Antibody Edits Against a Mesorhizobium DUF982 Protein

The binder covered a largely helical face of a DUF982 domain-containing protein from Mesorhizobium. Arginines, glutamates and a histidine made one part of this surface strongly polar, while leucine, valine and alanine formed a nonpolar patch nearby.

Target sequence: MSEFLPLKVKFADGKSMIVGCLTDVELALEGQWRNPEAHAYREALRLVKAAKNGECRPTVAFAAFVTAAGQQRLLQTTSPSAALGIFDIMAASIKQ

Starting antibody Fv: VH: EVQLQESGAELMKPGASVKISCKATGYTFTDNYMEWIKQRPGHSLEWIGEINPKKGRAYYNEKVKGKVTFTADASSNTAYMQLSSLTSEDSAVYYCARDDGPLGYWGQGTTLTVSS VL: DIELTQSPATLSVTPGDSVSLSCRASQSVQEFLHWYQQKSHESPRLLIKYADILQSGIPSRFSGSGSGTDFTLSINSVETEDFGVYFCQQSFELPLTFGGGTKLDIK

A model of the two together, with the target as the first chain:
């Protein structure tokens, strides 16, 4: 059931989990986020529900999750490929 | 049926303030952020900002900081945008729109004309 | 801010033609790009969400494609009711931004 390159997430309360599938994304969105009103977090919630209902691809929901988590500095790298992807997302967010 | 009904057209003098309303029906008002959009004649659409109608917390485009104030009244299912210190640059059509990720539903638009 | 550039600015067609409208982003917006139609004296209407998902109630002659920086709205067999201005909009990050629009005119 690993659909994505695994990412380690560390929440605002210090708890951690590995996110590698859509079910993991759902559980991570229930964790302690720094700003649950942030635009990117709201998009992630909406798109995970859509993906579970077959209304969008799981990769779209995962991208929204990574963007939200990156903006709130919740991502920890587990591989060089994941680090490069996280860096690209964070660089785009910082420019704004 | 989701509907957003904006207040009527406004003719204002420079330096005045105006408050535009957006009344929501057909859904639970506090479930979605409300977005505000400006469209000047001959220009594209410009995002002004958004409000969380449950908590009343607003977020503004930095380009309009100090010009605009958003409020929401959950008892009347109405969002408000107040524009202060009006100039001719504020003459535009103003839309409210519901956040569905995209802007899923739009008000009919409020035309604001600021003239001496 | 993410800049969206639409082309062409104006497109003149005969009903029955098939057309494609382009939207290019200044940086990747992944799939977070949406398409709207605005007819004269009306508010915008959502057509396509998340690059390629048709909004409920929109005719199937409309379709979207693309990801990242290059996006296309296609209309198969344009009808007279389709004339107006088409905007793209990104929701990848704040501020939300719109393209300059493509006007679809009758030839």
């Amino acid at each position: 059931m690993s659909e994505f390159l695994p990412l380690k997430v560390k929440f605002a309360d210090g708890k951690s989990m590995i996110v590698g599938c859509l079910t993991d994304v759902e559980l991570a969105l229930e964790g302690q986020w720094r700003n649950p009103e942030a635009h990117a977090y709201r998009e992630a919630l909406r798109l995970v529900k859509a993906a579970k209902n077959g209304e969008c691809r799981p990769t779209v929901a995962f991208a929204a999750f990574v963007t939200a988590a990156g903006q709130q500095r919740l991502l920890q790298t587990t591989s060089p490929s994941a680090a490069l992807g996280i860096f690209d997302i964070m660089a785009a967010s910082i420019k704004q | 049926e989701v509907q957003l009904q904006e207040s009527g057209a406004e003719l204002m003098k420079p330096g005045a303030s105006v408050k535009i309303s957006c009344k929501a029906t057909g859904y639970t008002f506090t479930d979605n952020y409300m977005e505000w959009i400006k469209q000047r004649p001959g220009h594209s659409l410009e995002w002004i900002g958004e409000i969380n109608p449950k908590k009343g917390r607003a977020y503004y485009n930095e380009k309009v900081k100090g010009k605009v104030t958003f409020t929401a009244d959950a008892s009347s299912n109405t969002a408000y945008m107040q524009l202060s210190s009006l100039t001719s640059e504020d003459s535009a059509v103003y839309y409210c729109a519901r956040d569905d990720g995209p802007l899923g539903y739009w008000g009919q638009g409020t035309t604001l004309t600021v003239s001496s | 801010d993410i800049e969206l550039t639409q082309s062409p600015a104006t497109l003149s067609v005969t009903p029955g033609d098939s057309v494609s409208l382009s939207c290019r982003a200044s940086q990747s917006v992944q799939e977070f790009l949406h398409w709207y139609q605005q007819k004269s004296h009306e508010s915008p209407r959502l057509l396509i969400k998340y690059a390629d998902i048709l909004q409920s109630g929109i005719p199937s002659r409309f379709s979207g494609s693309g990801s990242g920086t290059d996006f296309t709205l296609s209309i198969n067999s344009v009808e007279t009711e389709d004339f107006g201005v088409y905007f793209c909009q990104q929701s990848f990050e704040l501020p939300l931004t719109f393209g300059g629009g493509t006007k679809l005119d009758i030839k």

All structures and binding effects here were model predictions, and experiments might show otherwise. Binder residues carry the prefix VH or VL, and residues without one belong to the target. Numbering is sequential along each chain and follows no antibody scheme. Each mutant was built on and compared with the incumbent, the best design up to that point.

1. The first mutant combined VH R57Y, VH G101Y and VL P95D. VH Arg57 had grazed Glu37, VH Gly101 had lain just within reach of Glu43 and Arg46, and VL Pro95 had made no lasting contact. In this variant, predicted recognition of the target was far poorer than in the incumbent. The binder could not be placed reliably, so its new contacts were unknown. Replacing glycine or proline can reshape a loop, but no single edit could be blamed.

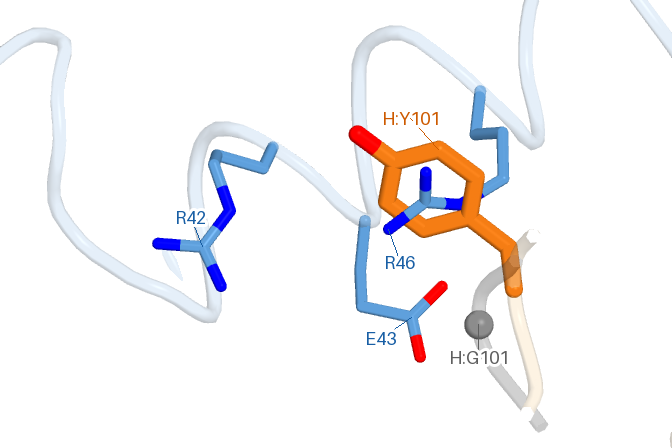
VH G101Y is overlaid on the earlier pose, with the old residue gray, the new side chain orange, and target Arg42, Glu43 and Arg46 blue. The close-ups each come from a single predicted structure, whose polar contacts are dashed; the description keeps to bonds found in a majority of the models.

2. VH D99L, VL F32L and VL E93V came together. VH Asp99, in CDR-H3, had formed salt bridges with Arg42 and Arg46. VL Phe32, in CDR-L1, had rested against Leu47 and Ala64, while VL Glu93 had no steady partner. What these edits produced was much weaker predicted binding. No dependable complex emerged. Leucine cannot pair with arginine's charge, which offered one plausible cause.

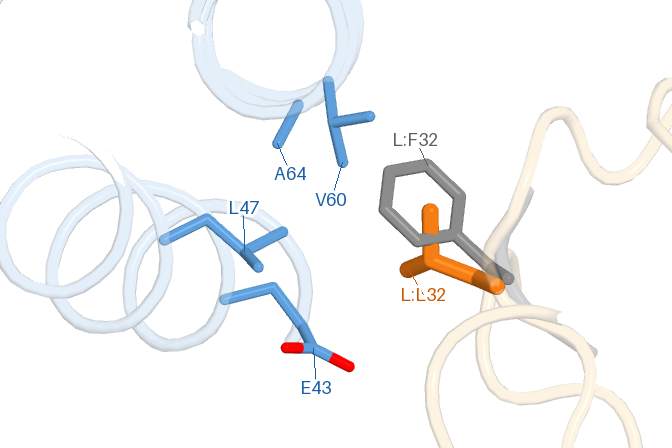
VL F32L is overlaid on the earlier pose near target Glu43, Leu47, Val60 and Ala64.

3. This mutant carried VH Y33E, VL Q27I and VL Y50Q. VH Tyr33 had hydrogen-bonded to Glu37 and leaned on Arg42, VL Gln27 had brushed Lys95 and Gln96, and VL Tyr50 had hydrogen-bonded to Glu43 while touching Leu47. The prediction was for greatly weakened binding relative to the incumbent. The resulting geometry was uncertain. Losing the aromatic rings, or putting a negative charge beside Glu37, could have been responsible.

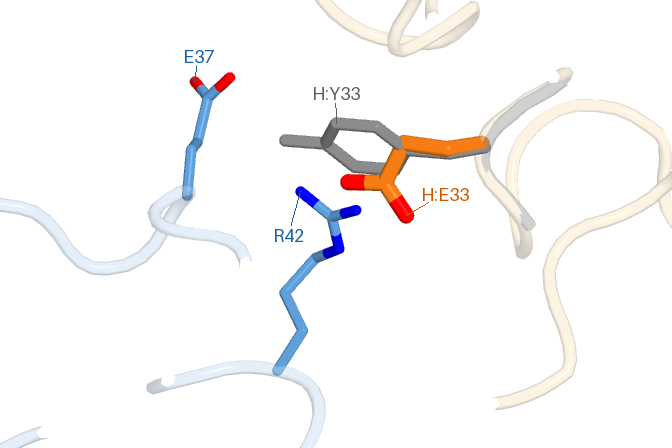
VH Y33E is overlaid on the earlier pose beside target Glu37 and Arg42.

4. VH D99Y alone replaced the aspartate that had paired with Arg42 and Arg46. Relative to the incumbent, it was predicted to strongly disfavor complex formation. No trustworthy arrangement was found. Tyrosine is both neutral and bulky, so lost charge and crowding were both possible reasons.

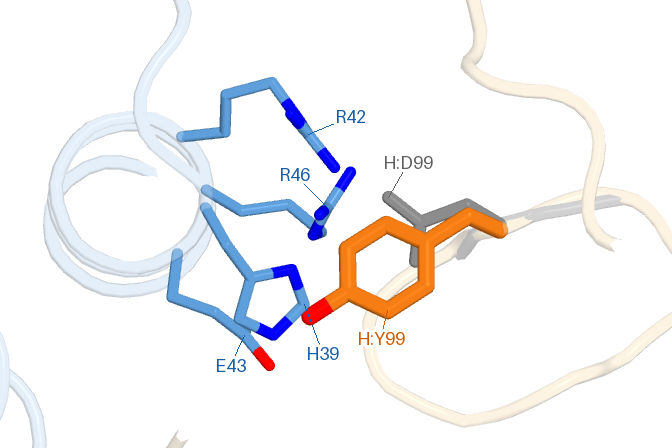
VH D99Y is overlaid on the earlier pose among target His39, Arg42, Glu43 and Arg46.

5. VL S91D changed a CDR-L3 serine that had hydrogen-bonded to Glu43 and, through its backbone, to His39. In this variant, the binder's modelled hold on the target was far weaker. The new contacts could not be trusted, but exchanging a small hydrogen-bond donor for a carboxylate probably repelled Glu43.

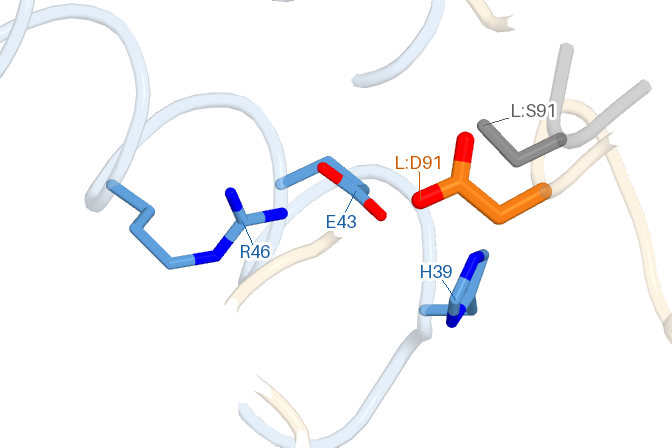
VL S91D is shown with target His39, Glu43 and Arg46.

6. VH D99Q put an amide in place of the carboxylate that had bridged Arg42 and Arg46. When it was introduced into the incumbent, predicted binding declined sharply. The binder's placement was again unresolved. Glutamine can still form hydrogen bonds and is slimmer than tyrosine, so the missing negative charge became the likelier explanation at this position.

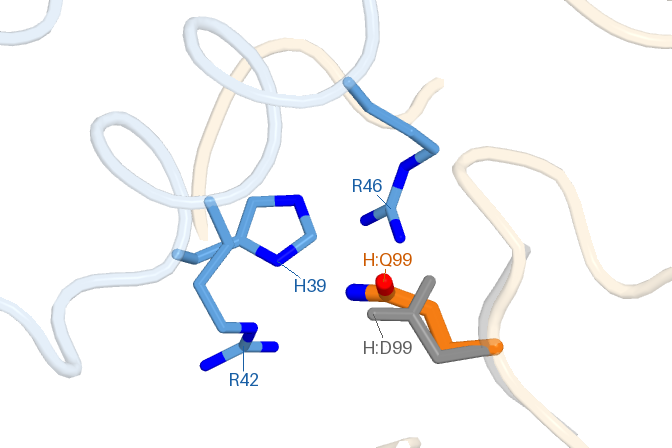
VH D99Q is overlaid on the earlier pose near target His39, Arg42 and Arg46.

7. VL Y50F, VL F92Y and VL E93Q were combined. VL Tyr50, in CDR-L2, had engaged Glu43 and Leu47, VL Phe92, in CDR-L3, had lain against Thr67, and VL Glu93 had lacked a stable contact. Computed recognition of the target was far poorer than in the incumbent. No reliable structure showed why. Removing the hydroxyl that had bonded to Glu43 was a reasonable suspect, although that edit was not isolated.

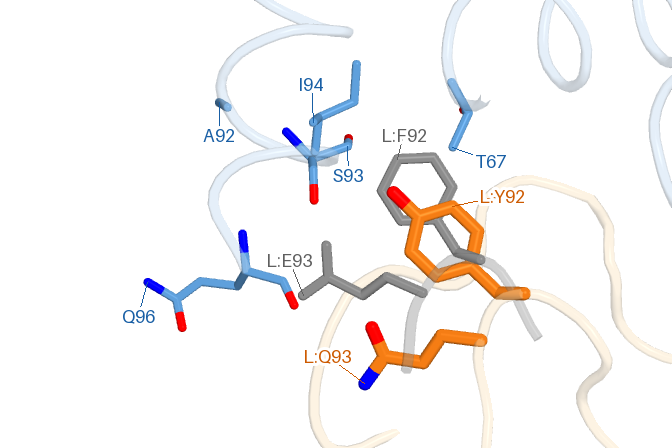
VL F92Y and VL E93Q are shown with target Thr67, Ala92, Ser93, Ile94 and Gln96.

8. VL L94K replaced the CDR-L3 leucine that had sat against His39. What it produced was much weaker modelled binding. Where the lysine lay remained uncertain. A charged group may have been costly to shield from water at a spot that had accommodated a compact nonpolar side chain.

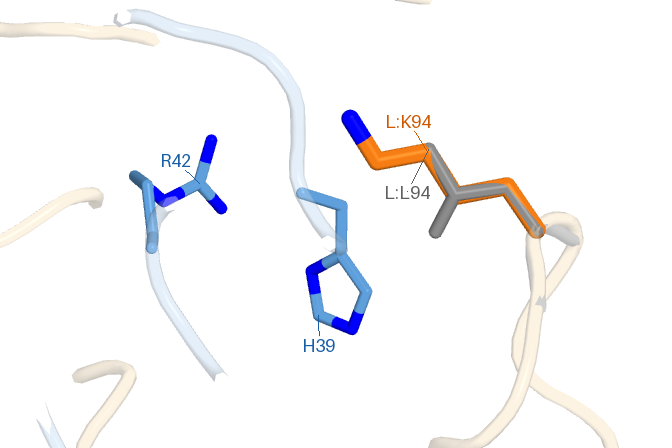
VL L94K is overlaid on the earlier pose beside target His39 and Arg42.

9. This mutant joined VH D99E, VL F32L and VL F92Y. VH Asp99 had paired with Arg42 and Arg46, VL Phe32 had covered Leu47 and Ala64, and VL Phe92 had met Thr67. The prediction was for greatly improved binding, and all three edits passed into a new incumbent. VH Glu99 kept the salt bridges, VL Leu32 lay against Glu43 and Leu47, and VL Tyr92 stayed on Thr67. Elsewhere, VH Lys55 gained packing against Glu37, and VL Gln30 against Ala63. Glutamate preserved the charge with a longer reach, which may have eased the fit, but the credit could not be divided. Both VL edits had appeared in losing mutants, a reminder that a combination says little about each member.

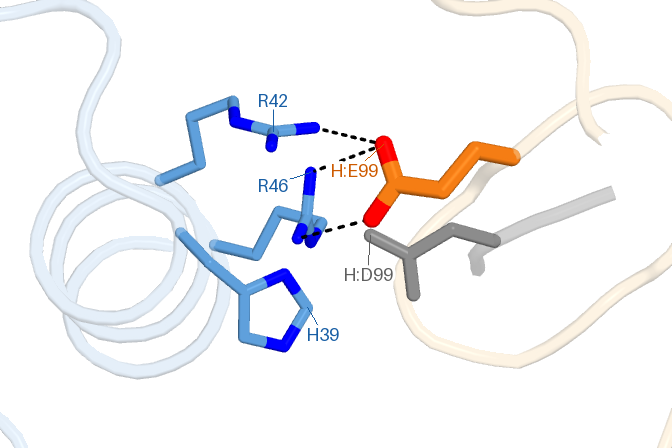
VH D99E is shown with target His39, Arg42 and Arg46.

10. VL I53M altered a CDR-L2 isoleucine that, in the incumbent, had rested on Glu55 in a target loop. The edit was predicted to favor complex formation, and it was carried forward. Methionine touched the same residue, so the contacts alone did not explain the gain. Its flexible, unbranched chain perhaps lay more closely along the glutamate's methylene groups.

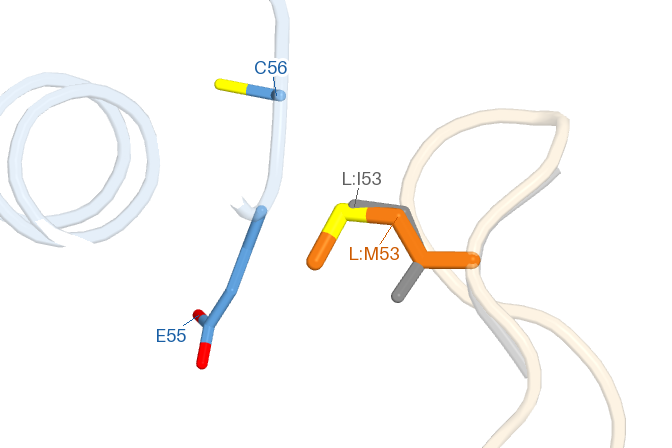
VL I53M is shown with target Glu55 and Cys56.

11. VH Y33W enlarged the CDR-H1 ring that had hydrogen-bonded to Glu37 and leaned on Arg42. The binder's predicted hold on the target was stronger, and this mutant became the incumbent. Tryptophan lay against both residues without that hydrogen bond. VH Arg57 settled against Glu37, VH Tyr59 moved its hydrogen bond from Glu37 to Asn35, and VH Lys55 lost its salt bridge to Glu37. Broader packing apparently outweighed the polar contacts given up.

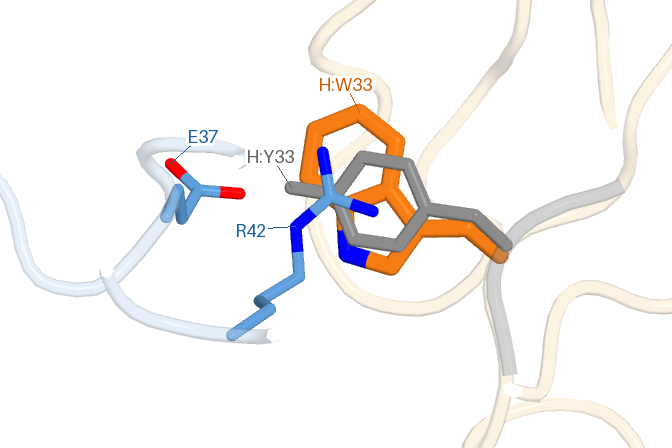
VH Y33W is shown with target Glu37 and Arg42.

12. VL L94F put an aromatic ring where leucine had met His39. When it was introduced, computed binding declined steeply. Phenylalanine still touched His39, but VL Leu32 lost contact with Leu47. Salt bridges gained between VH Lys55 and Glu37, and between VL Asp52 and the target's Arg57, did not compensate. Together with the lysine result, this suggested a site sensitive to size and shape.

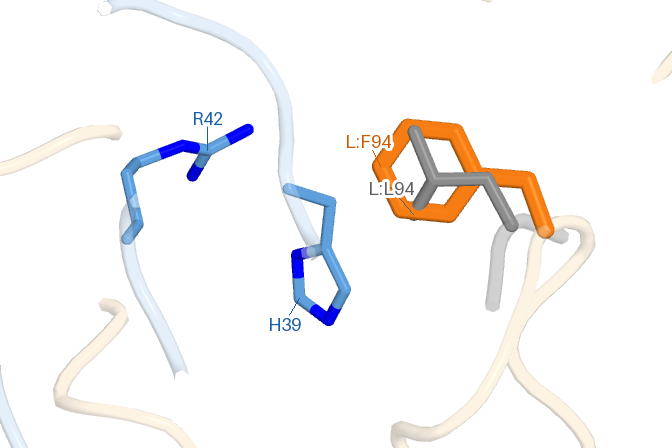
VL L94F is shown with target His39 and Arg42.

13. VL M53L exchanged the methionine lying on Glu55 for leucine. Predicted recognition was poorer than in the incumbent, so methionine stayed. Leucine only skimmed Glu55. Both branched side chains had now fared worse than methionine, which pointed to reach and flexibility more than to hydrophobicity.

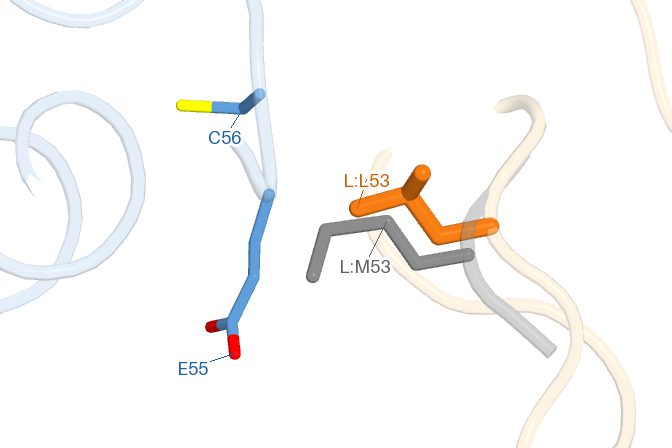
VL M53L is shown with target Glu55 and Cys56.

14. VL Y50S removed the tyrosine that had hydrogen-bonded to Glu43 and pressed against both Glu43 and Leu47. What it produced was far weaker predicted binding. The binder adopted a different pose, with the serine touching Glu55. Serine kept a hydroxyl but presumably lacked the length and surface to hold the earlier arrangement.

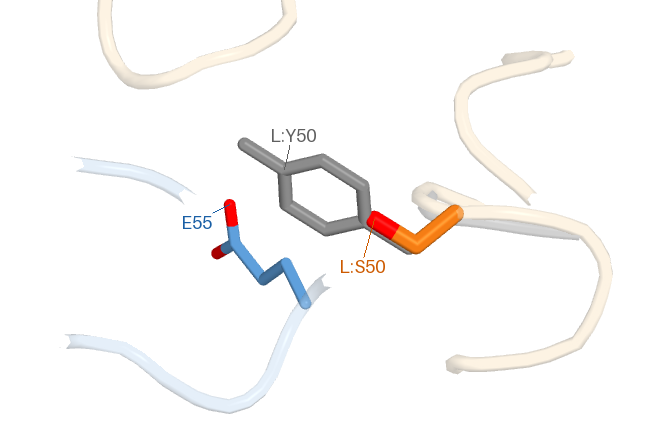
VL Y50S is shown near target Glu55, with the old binder overlaid on the new pose.

15. VL E31L replaced a CDR-L1 glutamate that had rested against Val60. The prediction was for greatly weakened binding relative to the incumbent. Leucine still met Val60, but the binder shifted. VH Glu99 and VL Leu96 moved against His39, while VL Leu32 left Glu43 and Leu47. An apparently better nonpolar match may thus have cost the packing next door.

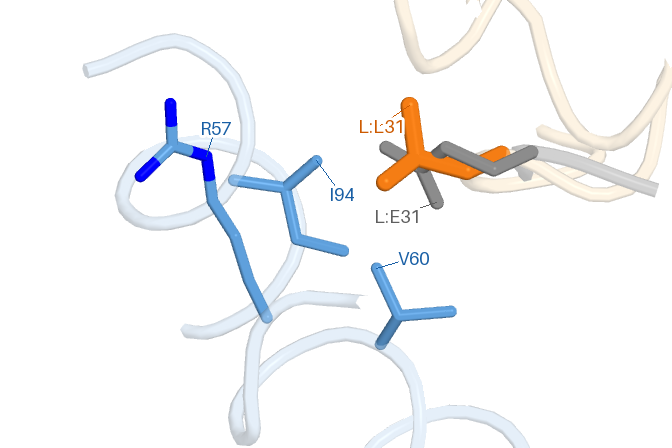
VL E31L is shown with target Arg57, Val60 and Ile94.

The best design overall was mutant 11, predicted to bind far better than the start and with a confidently modelled interface. It carried VH Y33W, VH D99E, VL F32L, VL I53M and VL F92Y.

Final sequence: VH: EVQLQESGAELMKPGASVKISCKATGYTFTDNWMEWIKQRPGHSLEWIGEINPKKGRAYYNEKVKGKVTFTADASSNTAYMQLSSLTSEDSAVYYCAREDGPLGYWGQGTTLTVSS VL: DIELTQSPATLSVTPGDSVSLSCRASQSVQELLHWYQQKSHESPRLLIKYADMLQSGIPSRFSGSGSGTDFTLSINSVETEDFGVYFCQQSYELPLTFGGGTKLDIK

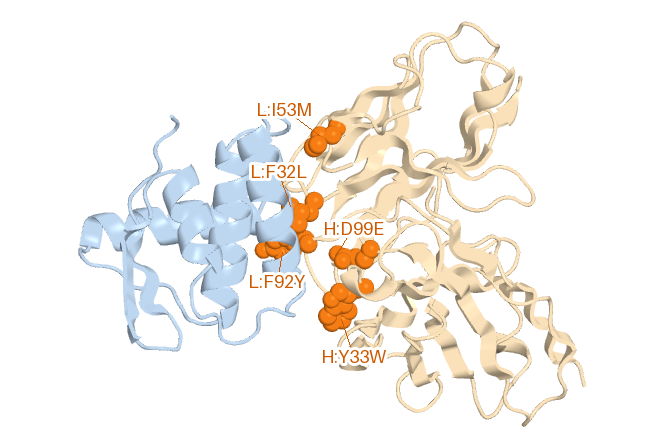
The final complex is shown with the target pale blue, the binder pale orange, and side chains that differ from the start as orange spheres.

On the heavy chain, the predictions favored an acid at VH 99 facing Arg42 and Arg46, supported by VH Glu50 on Arg42. They also favored a broad aromatic ring at VH 33 across Glu37 and Arg42, with VH Asn52, VH Arg57 and VH Tyr59 supplying polar contacts to the loop bearing Asn35 and Glu37.

On the light chain, they favored hydroxyl donors to Glu43 from VL Tyr50 and VL Ser91, leucine at VL 94 against His39, and flexible methionine at VL 53 against Glu55. VL Leu32 on Leu47 and VL Tyr92 on Thr67 were supported only in combination with VH Glu99. The predictions argued against a neutral residue at VH 99, an acid at VL 91, lysine or phenylalanine at VL 94, a small side chain at VL 50, and leucine at VL 31 or VL 53.